Client: How does a minibinder grip a hydrophobic patch flanked by charged side chains and an exposed strand edge? That is the problem on this DUF3139 domain-containing protein from Clostridium.

Target: MKIFQKKYIFITIFILLAFNNIFLRYRIFSIGDQKEREQILSSTIWKLHKEGYDAKEIKNITVQYNALKGGLLPYEVLVVFSTNPSRAYLYSWVDVHKKGKEVERIGECASNF

Starting binder, 63 residues: SYIDAIVEELAEEILRKNIYDFREYKKIAKEIAKRRGVELSDKTYFEIAARANELREKIREAQ

Computed backbone of the complex, before any changes:
Amino acid sequence: MKIFQKKYIFITIFILLAFNNIFLRYRIFSIGDQKEREQILSSTIWKLHKEGYDAKEIKNITVQYNALKGGLLPYEVLVVFSTNPSRAYLYSWVDVHKKGKEVERIGECASNF
Amino acid sequence: SYIDAIVEELAEEILRKNIYDFREYKKIAKEIAKRRGVELSDKTYFEIAARANELREKIREAQ
Repeated sequence: MKIFQKKYIFITIFILLAFNNIFLRYRIFSIGDQKEREQILSSTIWKLHKEGYDAKEIKNITVQYNALKGGLLPYEVLVVFSTNPSRAYLYSWVDVHKKGKEVERIGECASNF
Repeated sequence: SYIDAIVEELAEEILRKNIYDFREYKKIAKEIAKRRGVELSDKTYFEIAARANELREKIREAQ
């Protein structure tokens, strides 16, 4: 049988490579970078502690993924204060290189906590 | 110290359960403190949570 059809073999290899690429992206997204989530959460908790907040003043602190940041340091932290539970305040890295591991408040949004 | 022990136990649990939620950190820390017969202040929970979150990174990297 002479079934050497380079076109179909090339298309099959391309599809397998595309699936592998999509699978790797899915793994990174769904498992996430544990280190990145840990680091920004720790930095935000420490910042709130240094600013003198009491744990009872904080309803919650959670890490979220922001796909709109183009993949560079895509994790952000939402802080909900007990006194204003309908609002969440957004914290992010001051510097893309995480100099000093500092975060700053960059915005706010409606809370669903 | 007993605070260090609470921090270590919390770090192991949040790593195992893959938790990134401060409300869950406080809940688990309170459960640990209750089992150990200690009462912790609200500010101590901030310190315990922050230290546990940093320690979980070290535990994960050592595995």

Consultant: It has to cover the nonpolar surface while offering partners to the polar groups around it. Every structure here is modelled, and every verdict on binding is a prediction from that model, not a measurement.

Client: The first step is R23->Q, in binder helix 2. The arginine rests against target N60 and hydrogen-bonds to it through its own backbone.

Consultant: Predicted affinity is about the same, so R23 stays. Glutamine hydrogen-bonds to the backbone of target I58 and K59, but binder D21 loses its contacts with target N60 and T62, perhaps cancelling the gain.

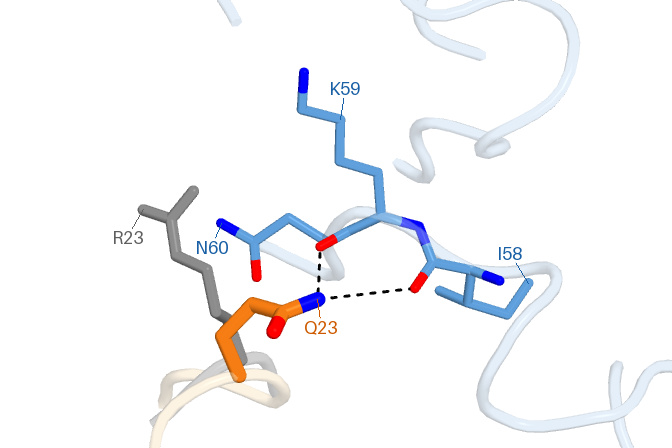
R23->Q near target I58, K59 and N60, with the old side chain gray, the new one orange and target residues blue. Here and below, any dashes link polar atoms that lie close in one sampled model; a bond that most other predictions lack is treated as absent in the text.

Client: What about F22->L/R51->L/E57->F? F22 lies against target I58 and I61, with a backbone hydrogen bond to I61. In helix 3, R51 grazes target W46, and E57 sits near the like-charged target E38.

Consultant: That is predicted to bind worse and is dropped. No reliable pose emerges, so the loss cannot be traced to a particular contact.

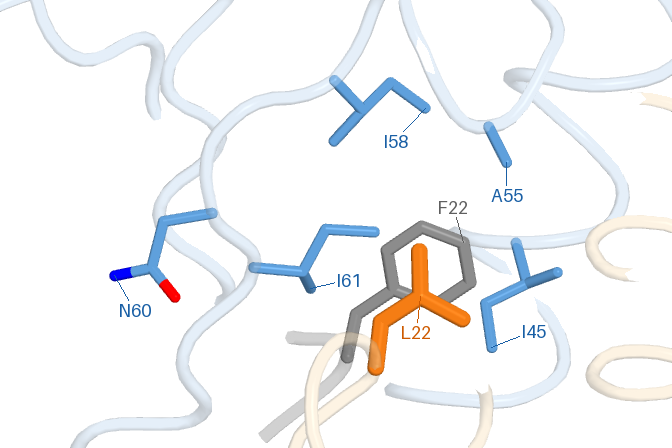
F22->L among target I45, I58 and I61.

Client: And E61->N? This helix 3 glutamate forms a salt bridge with target K35.

Consultant: The modelled interaction hardly changes, and E61 remains. Asparagine makes no lasting contact, which suggests the bridge contributes little.

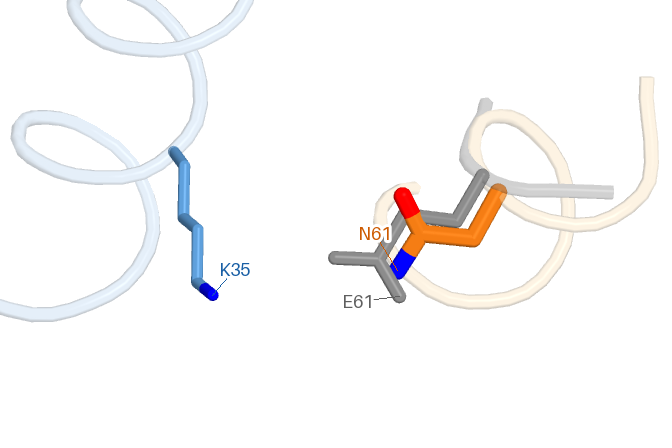
E61->N beside target K35.

Client: A11->L changes a helix 1 residue with no steady target contact.

Consultant: Predicted affinity falls sharply, so alanine stays. There is no dependable pose to explain it, though the bulkier leucine may disturb the packing of the binder's own helices.

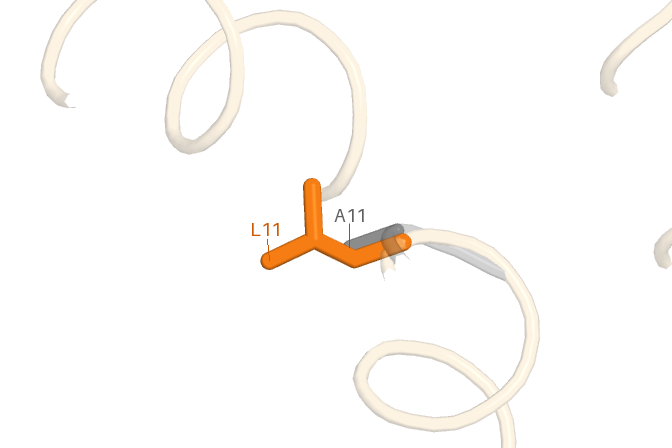
A11->L overlaid on the earlier pose, with no target residue close enough to draw.

Client: Next is R23->V/Y45->W/R56->L. R23 contacts target N60. In helix 3, Y45 brushes target A55 and R56 forms a salt bridge with target E38.

Consultant: The combination is computed to be unfavorable and is set aside. Its placement is uncertain; losing the bridge or putting a branched valine in a helix could each contribute.

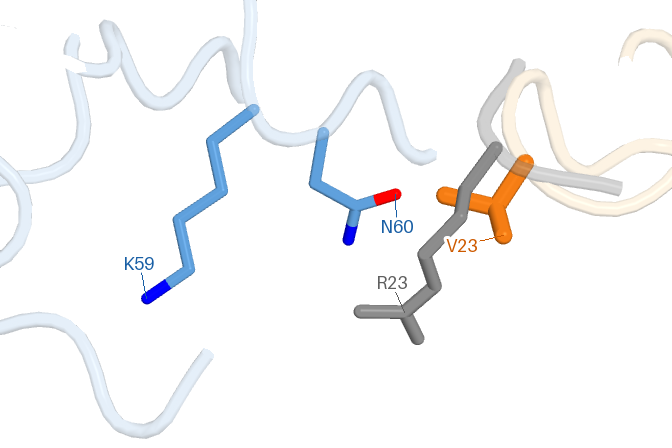
R23->V beside target K59 and N60.

Client: How does E54->R/E57->K/R60->A fare, all in helix 3? E54 hydrogen-bonds to target W46, E57 is near target E38, and R60 pairs with that glutamate while touching target Q34.

Consultant: The modelled interaction gets much weaker, and none is kept. With no trustworthy pose, I can only infer that new positive charges nearby don't make up for the contacts removed.

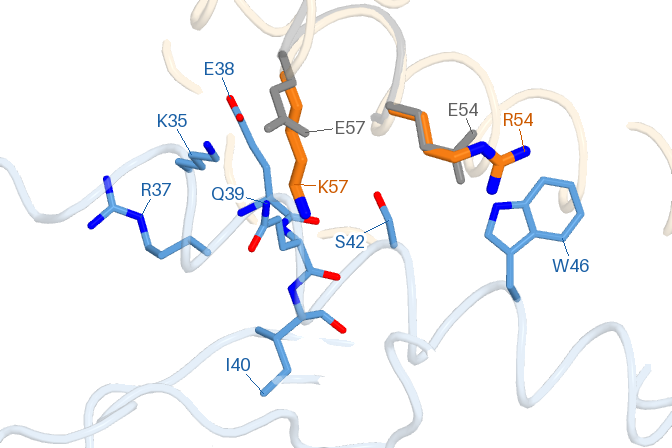
E54->R/E57->K overlaid on the earlier pose, near target E38, S42 and W46.

Client: Take D21->R/R23->N/E47->K. Loop residue D21 hydrogen-bonds to target N60 and touches T62, R23 also meets N60, and E47 in helix 3 has no steady target partner.

Consultant: This is predicted to weaken binding, so the starting binder is still the best design so far. The geometry is unresolved, although changing both partners of target N60 may unsettle the strand contact.

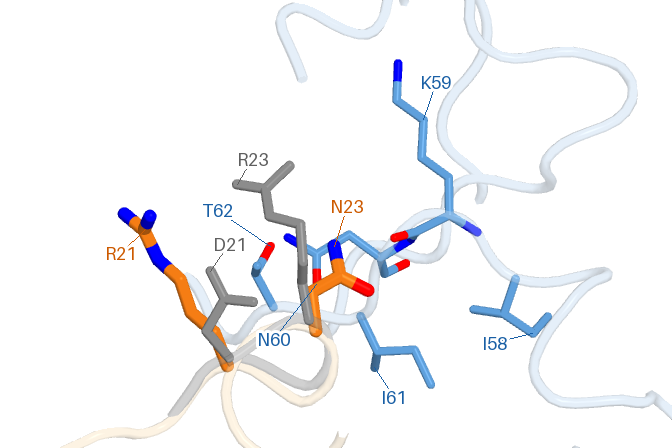
D21->R/R23->N overlaid on the earlier pose, along target I58 through T62.

Client: D42->E lengthens a helix 3 side chain that leans on target K56.

Consultant: Predicted affinity rises, making this the best design so far. E42 touches both target D54 and K56, probably thanks to its extra methylene. Binder D21 lets go of target T62, and binder K26 loses its hydrogen bond to target I58.

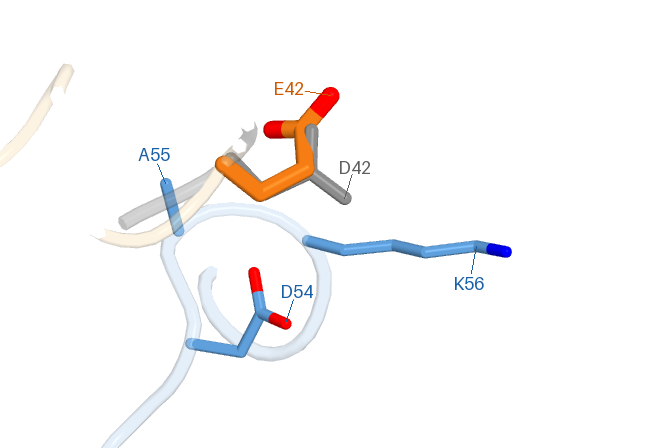
D42->E beside target D54, A55 and K56.

Client: On that background comes D21->N/Y25->E/A50->M. D21 hydrogen-bonds to target N60, Y25 in helix 2 covers target L41 and I45, and A50 in helix 3 meets target I45 and W46.

Consultant: It is predicted to bind far better, and all three carry forward. N21 keeps the hydrogen bond, E25 only skims target L41, and M50 extends across target I45, W46 and H49. Binder Y20, N53 and E57 gain contacts, while F22 and E42 lose some. Flexible methionine plausibly fills the hydrophobic patch better, but its share isn't isolated.

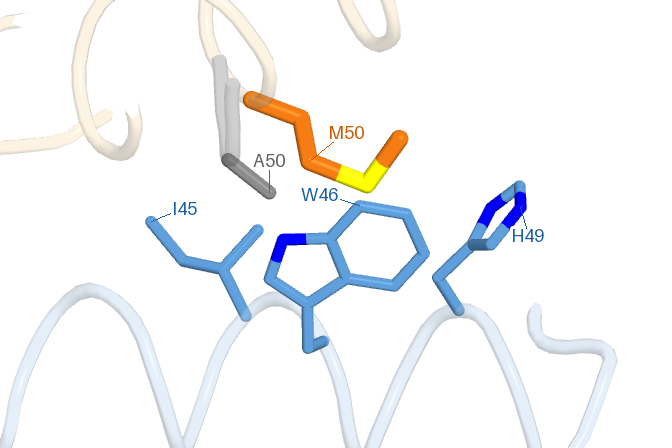
A50->M against target I45, W46 and H49.

Client: What of F22->L/E54->D/R56->F? F22 now sits against target I45 and I61, E54 grazes target S42 and W46, and R56 still pairs with target E38.

Consultant: That is computed to be strongly unfavorable and is discarded. No convincing pose results. The lost salt bridge is one suspect, and aspartate's poor fit to helices is another.

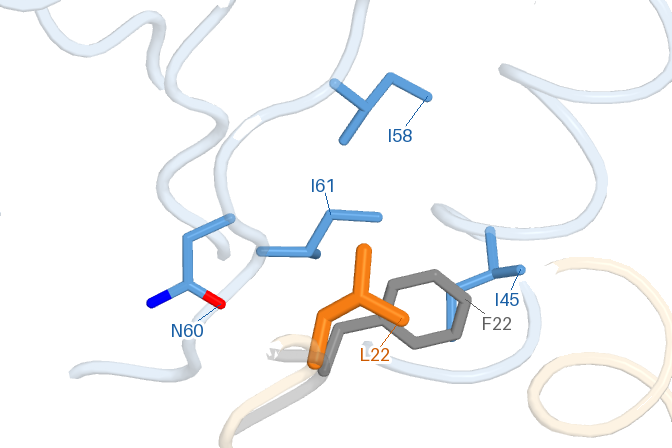
F22->L overlaid on the earlier pose, near target I45, I58 and I61.

Client: And F22->L/F46->M/Q63->A? F22 has those same contacts, F46 in helix 3 rests on target A55 and I58, and terminal Q63 brushes target K35.

Consultant: Predicted binding is essentially level, so the best design so far stands. L22 preserves the packing and backbone bond, M46 reaches target L48, H49, D54 and I58, and A63 has no steady contact. Leucine thus looks tolerable here, which casts suspicion on its companions in the earlier steps.

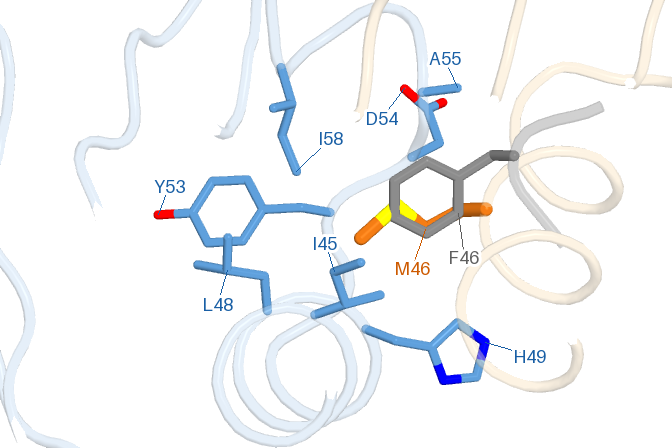
F46->M among target L48, H49, D54 and I58.

Client: Consider R23->S/M50->W/E54->Y. R23 meets target N60, M50 spans target I45, W46 and H49, and E54 lightly touches target S42 and W46.

Consultant: Predicted affinity drops steeply, and nothing is adopted. The pose is unreliable, but two large rings a helical turn apart might crowd the surface around target W46.

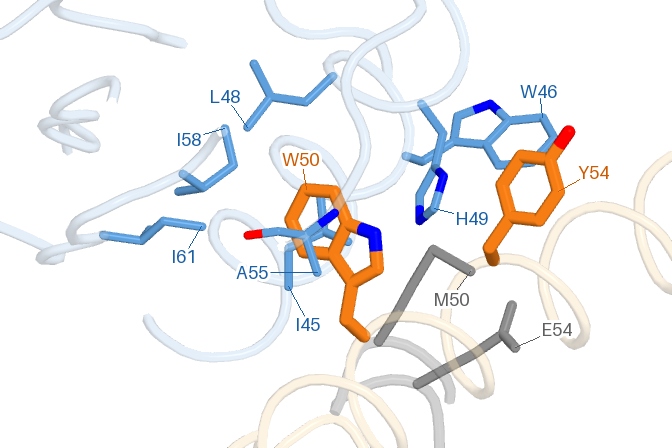
M50->W/E54->Y near target I45, W46 and H49.

Client: Then F22->W/E54->W/E61->L? F22 and E54 sit as before, while E61 now hydrogen-bonds to target Q39 and pairs with target K101.

Consultant: This is predicted to bind far worse and is left behind. W22 keeps the backbone bond and touches target A55, I58, N60 and I61, though no longer I45. W54 lies on target W46, and L61 only grazes target K35 and Q39. The new packing doesn't explain the drop; ring bulk or the lost polar contacts might.

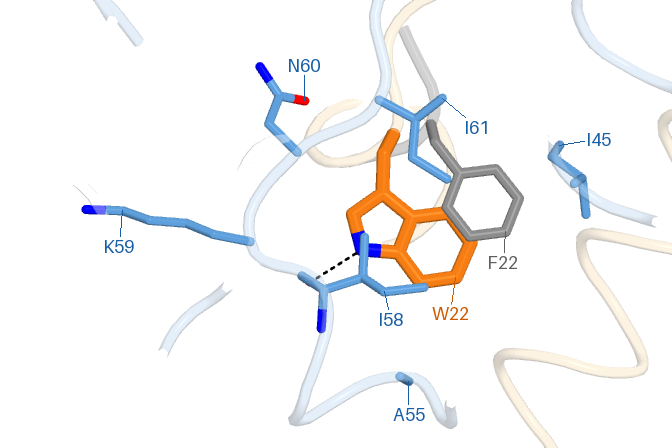
F22->W among target A55, I58, N60 and I61.

Client: What happens with F22->Y/E25->Q/S41->D? F22 contacts target I45 and I61, E25 skims target L41, and binder loop residue S41 has no steady contact.

Consultant: The modelled interaction gets much stronger, and all three join the best design so far. Y22 nestles against target I58 and I61 and retains the backbone bond. Q25 still only skims, and D41 has no lasting partner, while binder E42 and N53 pick up target K56 and S42 respectively. These modest shifts don't explain so large a gain. Aspartate might stabilize the start of helix 3, but no single substitution can take the credit.

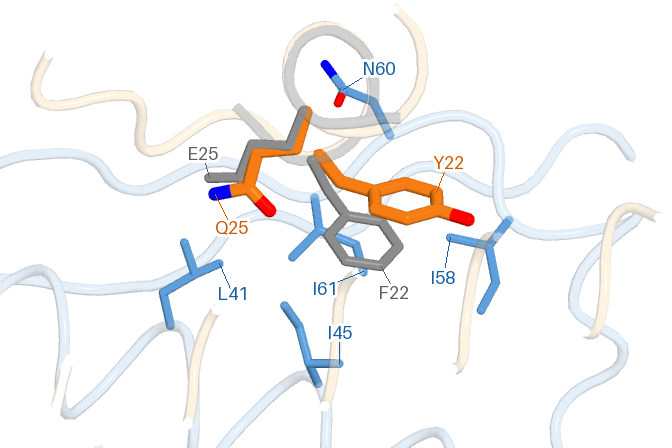
F22->Y/E25->Q near target L41, I58 and I61.

Client: R60->S replaces an arginine that hydrogen-bonds to target Q34, lies along target K35 and forms a salt bridge with target E38.

Consultant: It is predicted to weaken binding greatly, so R60 stays. Serine manages a hydrogen bond to target E38, but binder R56 loses its salt bridge too. Arginine's reach and charge probably hold this polar cluster together.

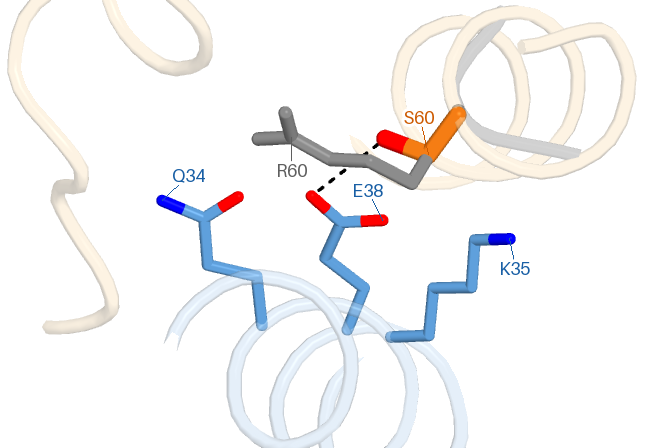
R60->S beside target Q34, K35 and E38.

Client: And N21->D? That loop asparagine now only brushes target N60, I61 and T62.

Consultant: Predicted affinity holds steady, and N21 is retained. Aspartate restores the hydrogen bond to target N60, apparently with little net benefit.

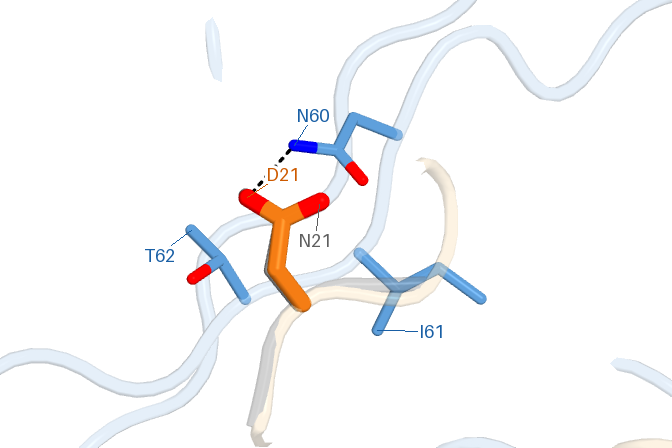
N21->D beside target N60, I61 and T62.

Client: Which design comes out best overall?

Consultant: The one carrying D21->N/F22->Y/Y25->Q/S41->D/D42->E/A50->M. It is predicted to bind far better than the start, with a confidently modelled interface.

Final binder: SYIDAIVEELAEEILRKNIYNYREQKKIAKEIAKRRGVELDEKTYFEIAMRANELREKIREAQ

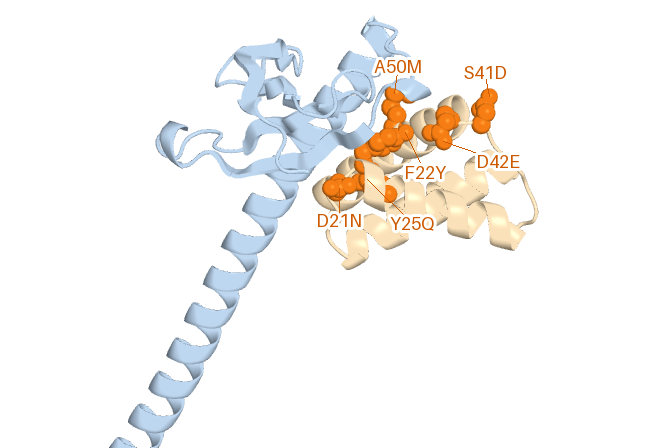
The final complex, with the target pale blue, the binder pale orange and side chains that differ from the start as orange spheres.

Client: So what does this target want from a binder?

Consultant: The predictions favor a hydrophobic center with polar anchors. Binder positions 22, 46 and 50 cover target I45, W46, H49, A55, I58 and I61, with position 22 also bonding to the strand backbone. Tyrosine, phenylalanine and methionine fill those places in the best design, and leucine at 22 with methionine at 46 appears tolerated. Binder Y20 adds packing against target R37, E38 and V63.

At one edge, the predictions prefer glutamate to aspartate at binder 42, beside target K56. At the other, they favor arginines at 56 and 60 facing target E38, with direct evidence only for 60. Positions 21, 23 and 61 each accept a polar alternative.

They argue against shortening R60 to serine or enlarging A11 to leucine. Less certainly, since these changes come in groups, they discourage tryptophan at 22 or 50, replacing E54, and hydrophobic side chains in place of R56.